The target is a ketohydroxyglutarate aldolase from Weeksellaceae, possibly just one domain of it. The site is a mostly helical surface where charged and nonpolar side chains sit close together, and the binder is a nanobody of 114 residues.

Target sequence: MDAIIKTIETYPIIPIYYHDDPGKCIEALERSYLAGIRVFEFVNRGEKSQENFKKLIDYRNTYAKEMILGIGTIMSKVQAGAFIGLDADFLVSPVVLPEIAMVAEAHNKIWIPGAMTPTEIALGSNLGAKMIKIFPASVVGTSFLKGIKPLFPHLKFMVTGGIASEAEVIKNWLTAGASAVGLGEALLKQLQNPEEFHKLISQFIL

Starting nanobody: QVQLVESGGGLVQAEGSLRLSCLVSGDLFRTSEVGWYRQAPGKQREFVARILAGGSTSYADSVRGRFTISKDNSKKTLYLQMGSLQPEDTAVYYCRLFYLRSYWGQGTQVTVSS

Predicted starting complex, target first:
């Protein structure tokens, strides 16, 4: 369990990706891995999510064995159970729900709930979360994280939403106290120039 | 450690065919992205085709339908079958392996006469 959080801290740039086409999913995963990504978040979005996630896990186990592969947008215990059954390495929710926390704990899975307020952060912590996702990061800003982190010195934070894939932007979030940065829409741009993506990634590997 | 050696280039008439080969040393061939790029005189190097470890292929629009990329993991060899060649395909063709960075071959000249 702590090994996953340690890996997230070591490789703090985390692509977040969904596509209905399984070939595009595998391409995104593999090209991210070849550029140096070691933590990847697929998204439970649409009817192909479970099918394509299983294909990503199978691909990871054959060709990208060091990739930590998680699933986002987990909104219920049923969804949590389904993706745990597909061997998800970690779960991410946009919400703080006890039913999801309970299922994750029962299966010894890392669960990363989303929050925008101190109350939600506290609820996630009380449910056993060790890492909280701040989303949308561009709405709350680095000042929010700087202010909130001293109140929760035992928690780790992942920030996602509207973050440009630029070294200074990422550095500002990490300096503000983030342990990881999620890249959604910026991923496809970065994959167009994978050498530059690797240079970006390598600046932040611990 | 990774070395790439291209072969199979030469002079060919328009509408002709060539098969390029690239022998790759080291342990990365099976699990890396491998592909072909080309550079015509006075132009920037451009993407031609690539193949991922699982076999998925991608092609530049200018060669789609005419070129076929393939690989043989047991021989550590990447291939480019080029058909329906035109004078604008004249270039130095480079083999590339990508894992964290690009590894390039020395290139092989393809010249298509009209």
């Amino acid at each position: 369990m702590d090994a996953i959080i340690k890996t997230i801290e070591t490789y703090p740039i985390i692509p977040i990706y969904y596509h209905d086409d399984p070939g595009k999913c595998i391409e995104a995963l593999e090209r991210s891995y070849l550029a140096g990504i070691r933590v990847f978040e697929f998204v439970n979005r649409g009817e192909k999510s479970q099918e394509n996630f299983k294909k990503l896990i199978d691909y990871r186990n054959t060709y990208a064995k060091e990739m930590i592969l998680g699933i986002g947008t987990i909104m219920s215990k049923v969804q949590a159970g389904a993706f745990i059954g597909l061997d998800a390495d970690f779960l991410v929710s946009p919400v703080v729900l006890p039913e999801i926390a309970m299922v994750a704990e029962a299966h010894n899975k890392i669960w990363i709930p989303g929050a925008m307020t101190p109350t939600e952060i506290a609820l996630g912590s009380n449910l056993g979360a060790k890492m909280i996702k701040i989303f949308p990061a561009s709405v709350v800003g680095t000042s929010f994280l700087k202010g909130i982190k001293p109140l929760f010195p035992h928690l780790k934070f992942m920030v996602t939403g509207g973050i440009a894939s630029e070294a200074e932007v990422i550095k500002n979030w990490l300096t503000a106290g983030a342990s990881a940065v999620g890249l959604g829409e910026a991923l496809l741009k970065q994959l167009q120039n994978p050498e530059e993506f690797h240079k970006l990634i390598s600046q932040f590997i611990l | 450690q990774v070395q790439l050696v291209e072969s199979g280039g030469g002079l060919v008439q328009a509408e002709g065919s060539l098969r390029l080969s690239c022998l790759v040393s080291g342990d990365l061939f099976r699990t890396s992205e491998v592909g072909w790029y080309r550079q015509a005189p006075g132009k920037q190097r451009e993407f031609v085709a690539r193949i991922l470890a699982g076999g998925s292929t991608s092609y530049a629009d200018s060669v789609r339908g005419r070129f076929t990329i393939s690989k043989d993991n047991s021989k550590k060899t990447l291939y480019l079958q080029m058909g329906s060649l035109q004078p604008e395909d004249t270039a130095v063709y480079y083999c590339r392996l990508f894992y964290l960075r690009s590894y390039w071959g020395q290139g092989t000249q393809v010249t298509v006469s009209s």

Residues are numbered sequentially along each chain, not by an antibody scheme. Every structure and effect described here comes from computer prediction, and none is measured.

At the start, the binder's Glu33 in CDR1 forms a salt bridge with target Arg31. In CDR2, Arg50 pairs with target Glu27, while Leu52 and Ala53 lie by target Glu30. CDR3 meets the target around Leu34, Ala35, Pro194, Glu195 and His198. Each candidate is built on and compared with the working design, the best so far.

Weaker or stronger: the binder with S32W+F98R?

Result: Much weaker, by prediction. The binder's Ser32 only grazes target Glu30 and Leu34, while its Phe98 in CDR3 rests against target Leu34, Ala35, Pro194 and Glu195. The candidate cannot be placed reliably, so its new contacts are unknown. A charge on that largely nonpolar patch may be costly, but so may the bulky tryptophan.

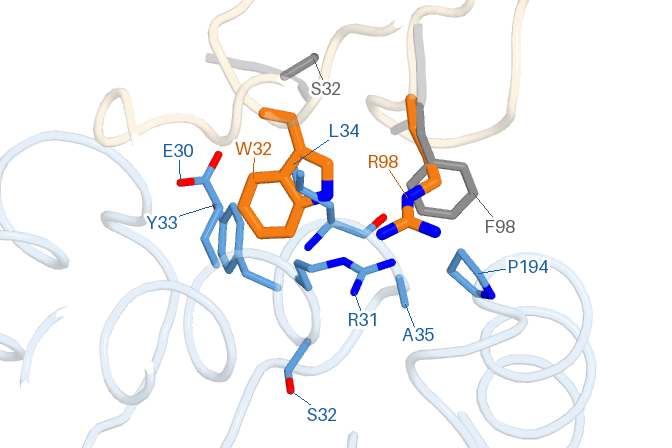
S32W+F98R laid onto the working design's pose near target Glu30, Leu34, Ala35 and Pro194, with old side chains gray, new ones orange and target residues blue. These views use one predicted model apiece and draw its polar contacts as dashes; the text goes by what most predictions agree on, which may be fewer bonds.

Could you help me understand how S32R+F98R affects recognition of the target?

Result: Predicted recognition suffers badly. No dependable binding arrangement emerges with arginine at binder position 32 either. Losing the Phe98 ring is a plausible shared cause, and the added positive charges might also be repelled by target Arg31.

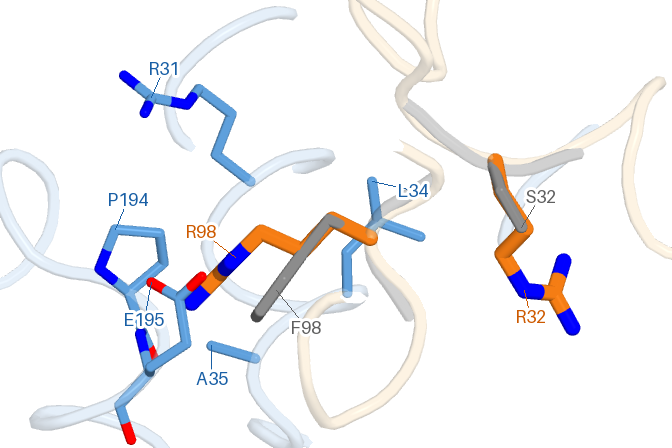
S32R+F98R overlaid on the working design's pose, beside target Arg31, Leu34, Ala35 and Glu195.

In which direction does L52G+F98Y push binding?

Result: Sharply downward, in the model. Glycine removes the CDR2 side chain that lies along target Glu27 and Glu30. Tyrosine keeps the ring at binder position 98 but adds a hydroxyl, which is costly to bury without a partner. The docking is too uncertain to show which matters.

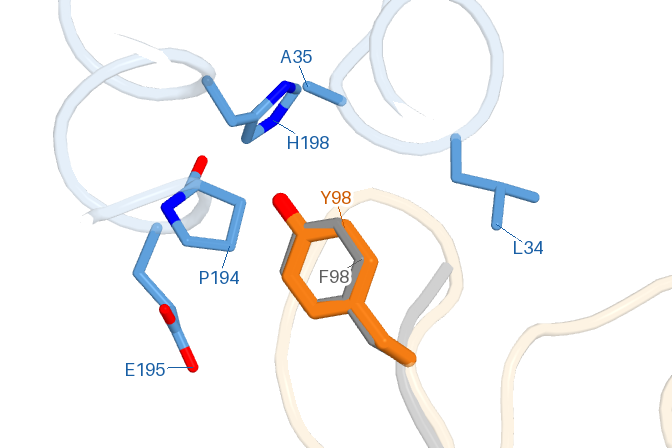
F98Y superimposed on the working design's pose, among target Leu34, Ala35, Pro194 and Glu195.

Is it true that S32G+Y99R+L100I would leave binding unaffected?

Result: No, predicted binding would drop steeply. In the working design, Tyr99 touches target Leu34 and hydrogen bonds to target Arg38. The binder's Leu100 makes a backbone-to-backbone hydrogen bond with Leu34 and leans on target His198.

The candidate finds no convincing placement. Arginine could repel Arg38, isoleucine branches close to that bonded backbone, and glycine could loosen CDR1, so Phe98 alone appears insufficient to hold the complex.

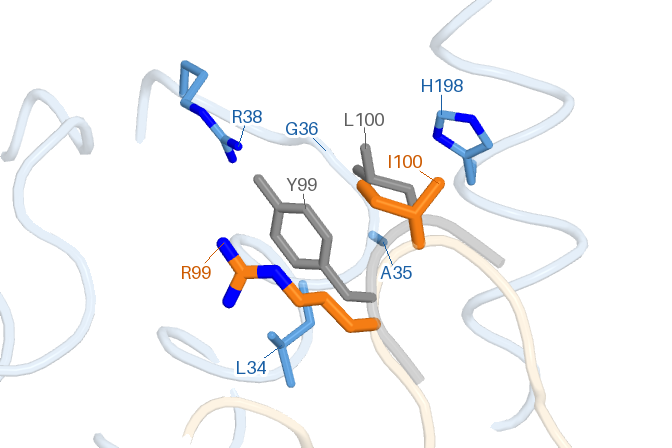
Y99R+L100I with target Leu34, Ala35, Arg38 and His198.

Weaker or stronger: the binder with G54A+S56L+Y99H?

Result: Stronger, as computed. In CDR2, Gly54 only brushes target Glu30, Tyr59 and Tyr63, and Ser56 has no lasting contact. Now Ala54 sets its methyl group against target Tyr59, and Leu56 covers target Gly23 and Ile26. In CDR3, His99 keeps the contact with target Leu34 but gives up the hydrogen bond to Arg38.

The added nonpolar contact probably explains the gain, though no edit is tested alone. All three are carried forward into the working design.

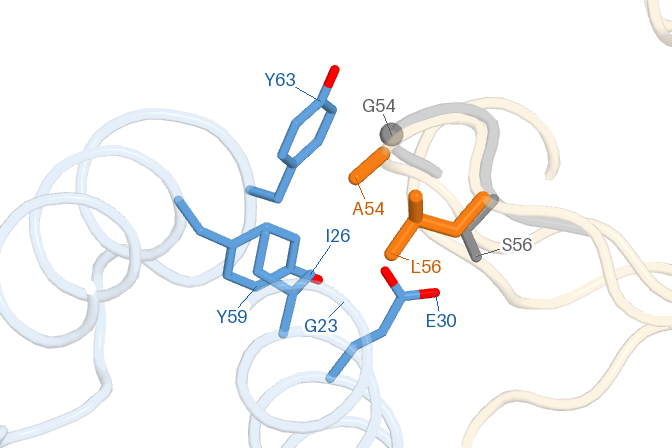
G54A+S56L with target Gly23, Ile26, Tyr59 and Tyr63.

What effect does R50T+L52F+F98L have on how well the binder recognises the target?

Result: Recognition is expected to suffer greatly. Threonine cannot reproduce the salt bridge from the binder's Arg50 to target Glu27, although it removes a positive charge near target Arg31. Binder position 52 also grows bulkier, and position 98 loses its flat ring. With no trustworthy model of the complex, these possible costs cannot be separated.

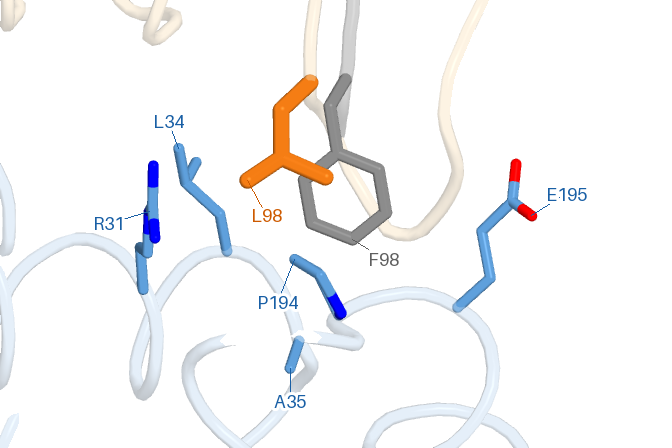
F98L beside target Arg31, Leu34, Ala35 and Pro194.

Which way does F98I+H99E push binding?

Result: Far downward, according to the prediction. Both edits remove CDR3 rings that touch target Leu34, and the binder's position becomes uncertain. Isoleucine is hydrophobic but shaped unlike phenylalanine, and glutamate's charge may be a poor neighbour for leucine.

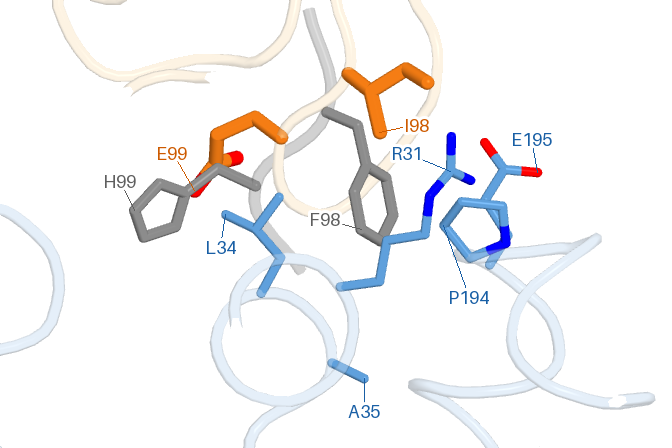
F98I+H99E near target Leu34, Ala35, Pro194 and Glu195.

Would A53V+F98W leave binding to the target unaffected?

Result: No, computed binding would fall a long way. The binder's Ala53 sits against target Tyr63, with its backbone hydrogen bonded to target Glu30. Both edits enlarge side chains already touching the target, so crowding is a reasonable guess, but no reliable structure is available to check it.

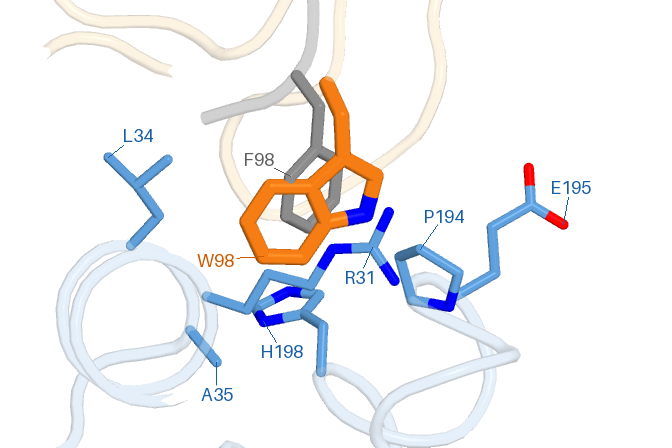
F98W among target Leu34, Ala35, Pro194, Glu195 and His198.

Weaker or stronger: the binder with L52P+F98Y+L100I?

Result: Far weaker in the model, with no well-defined docking. Proline takes the place of the leucine against target Glu27 and Glu30, and may distort CDR2 next to Ala53's hydrogen bond. The other edits alter the CDR3 residues touching target Leu34 and Ala35, so even these modest-looking swaps remain suspects.

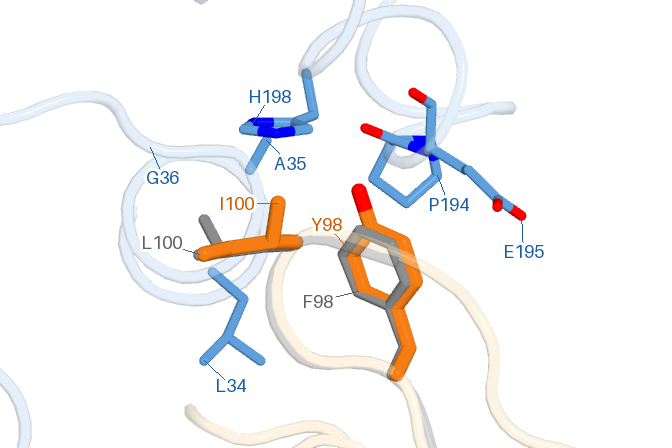
F98Y+L100I laid onto the working design's pose, by target Leu34, Ala35, Pro194 and His198.

I wonder how L52I+L100E affects recognition of the target?

Result: Predicted recognition suffers heavily. This candidate can be placed, and its Ile52 still lies on target Glu27 and Glu30. Its Glu100 keeps the backbone bond to target Leu34 and the contact with His198, but loses leucine's contact with Ala35.

Putting a charge on a partly nonpolar surface may be the cost. The small change in contacts does not fully explain so large a drop, however, and isoleucine may contribute.

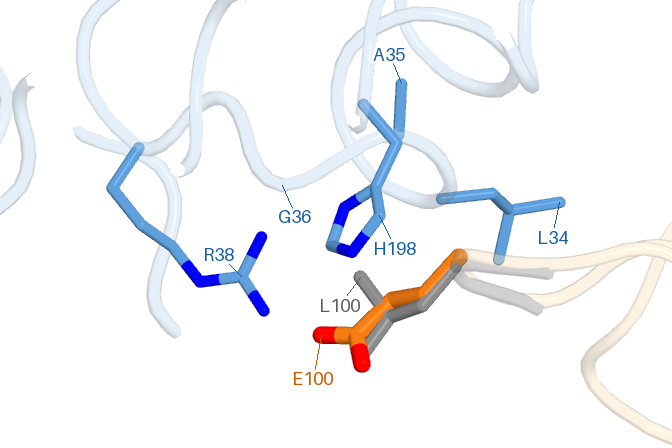
L100E with target Leu34, Ala35, Arg38 and His198.

In which direction does R30N+L100F move binding?

Result: Downward, by prediction. The binder's Arg30 in CDR1 skims target Thr62 and Tyr63, and Asn30 skims only Tyr63. Its Phe100 keeps the backbone bond and spreads over target Leu34, Ala35, Gly36 and His198.

Wider contact thus comes with a poorer outcome, which the contacts leave unexplained. The ring may fit awkwardly, or Arg30 may matter more than its light touch suggests.

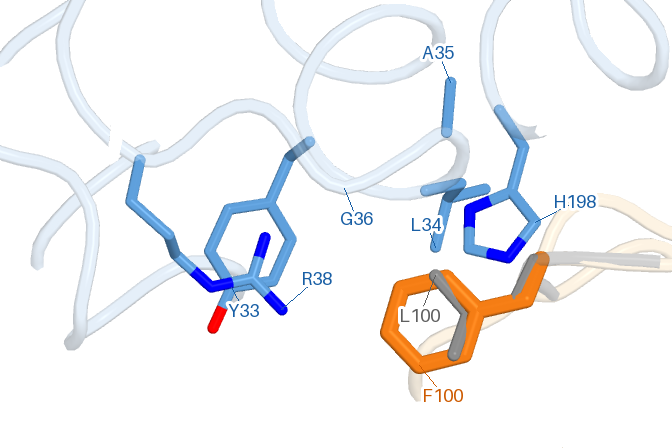
L100F against target Leu34, Ala35, Gly36 and His198.

Is it true that E33V+L56F would leave binding unaffected?

Result: No, modelled binding would drop sharply. Valine cannot make the salt bridge from the binder's Glu33 to target Arg31, and phenylalanine may be too large where Leu56 meets target Gly23 and Ile26. The candidate has no credible bound position, and either edit could be responsible.

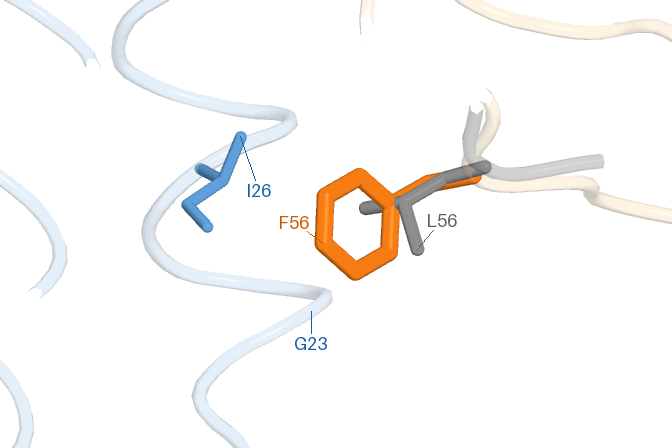
L56F next to target Gly23 and Ile26.

Weaker or stronger: the binder with E33D+F98L+L100G?

Result: Predicted to be much weaker. Aspartate keeps the binder's negative charge, but has less reach toward target Arg31. The CDR3 edits strip away side-chain bulk over target Leu34, Ala35 and His198, and glycine probably makes the loop floppier. The model cannot settle on how the two proteins meet.

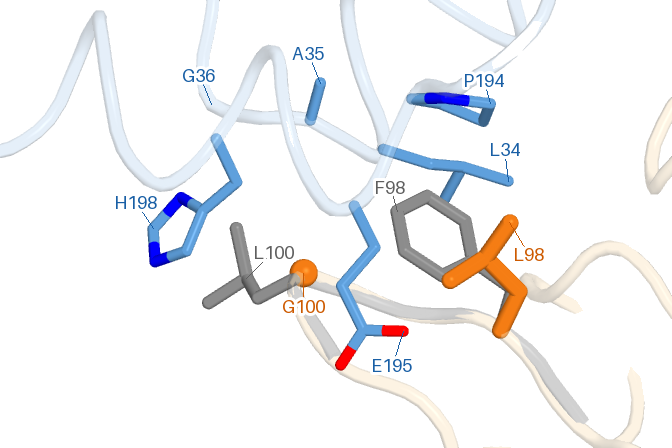
F98L+L100G overlaid on the working design's pose, near target Leu34, Ala35, Pro194 and His198.

Can you help me understand the effect of F98W+H99A+S102H on recognition?

Result: Computed recognition deteriorates severely. In the working design, Ser102 hydrogen bonds to target Glu195 through both backbone and side chain, a geometry that histidine may not match. The other edits enlarge one ring touching target Leu34 and remove another. Again the placement is unreliable, so the cause stays open.

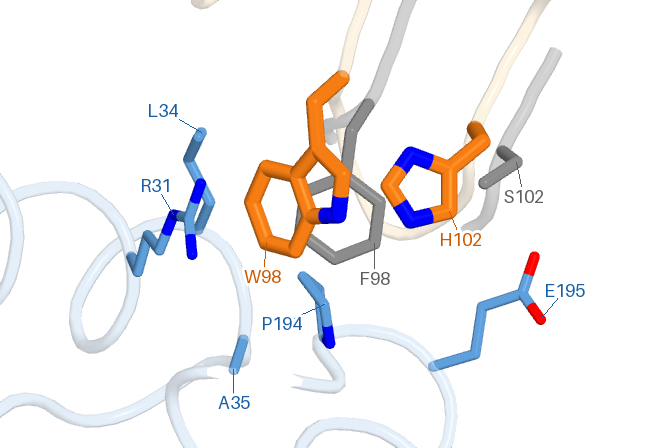
F98W+S102H with target Leu34, Ala35, Pro194 and Glu195.

In which direction does S58A+R101K push binding?

Result: Upward, in the prediction. Binder position 58 in CDR2 makes no persistent target contact as serine or alanine. Position 101 in CDR3 stays positive and only grazes target Glu195, before and after.

Elsewhere, the binder's Arg96 is no longer close to target Arg31, while its Glu33 comes near target Glu30. One like-charge pairing replaces another, so the contacts do not clearly explain the gain. Both edits are kept in the working design.

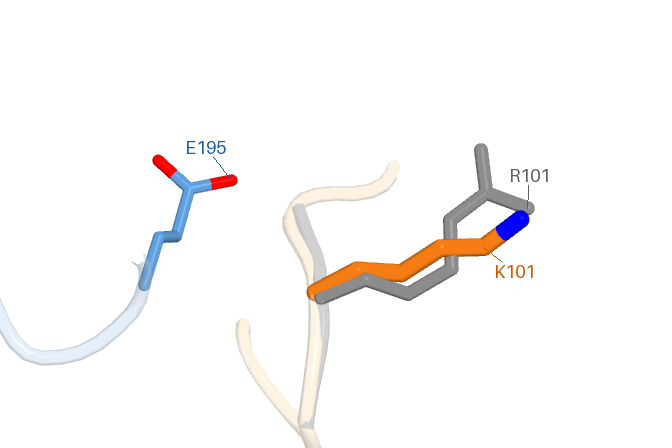
R101K beside target Glu195.

The best design overall carries G54A+S56L+S58A+Y99H+R101K. It is predicted to bind far better than the start, though confidence in its interface is only moderate.

Final nanobody: QVQLVESGGGLVQAEGSLRLSCLVSGDLFRTSEVGWYRQAPGKQREFVARILAAGLTAYADSVRGRFTISKDNSKKTLYLQMGSLQPEDTAVYYCRLFHLKSYWGQGTQVTVSS

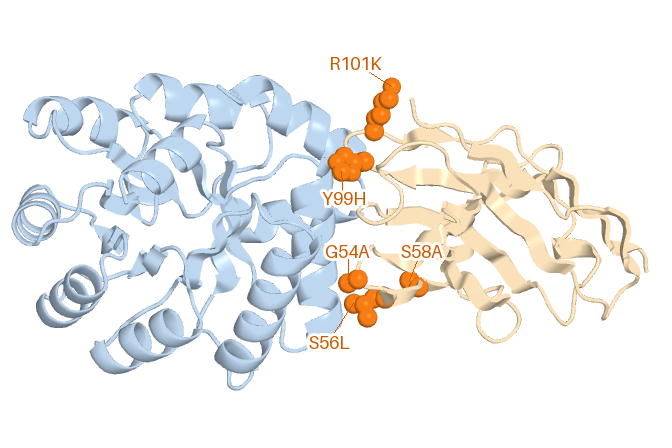
The whole final complex, with the target pale blue, the binder pale orange and side chains that differ from the start as orange spheres.

What does this target want from a binder? Since edits always come in groups, the preferences at single positions are inferences.

The predictions favor a nonpolar CDR3 core, with Phe98 over target Leu34, Ala35 and Pro194, and Leu100 against Ala35 and His198 with its backbone bonded to Leu34. Beside it, His99 is enough to touch Leu34, and a small polar Ser102 bonds to Glu195. They also favor complementary charges, with the binder's Glu33 facing target Arg31 and its Arg50 facing Glu27.

In CDR2, the favored set is Leu52 along target Glu27 and Glu30, small alanines at 53 and 54 against Tyr63 and Tyr59, and Leu56 over Gly23 and Ile26. The binder's Ala58 and Lys101 help as a pair, for unclear reasons.

The predictions argue against replacing the binder's Phe98, Leu52 or Leu100, even with similar residues, and against disturbing either salt bridge, since every candidate that does so fares worse. They favor adding modest nonpolar contact at the edge of the site while leaving that core intact.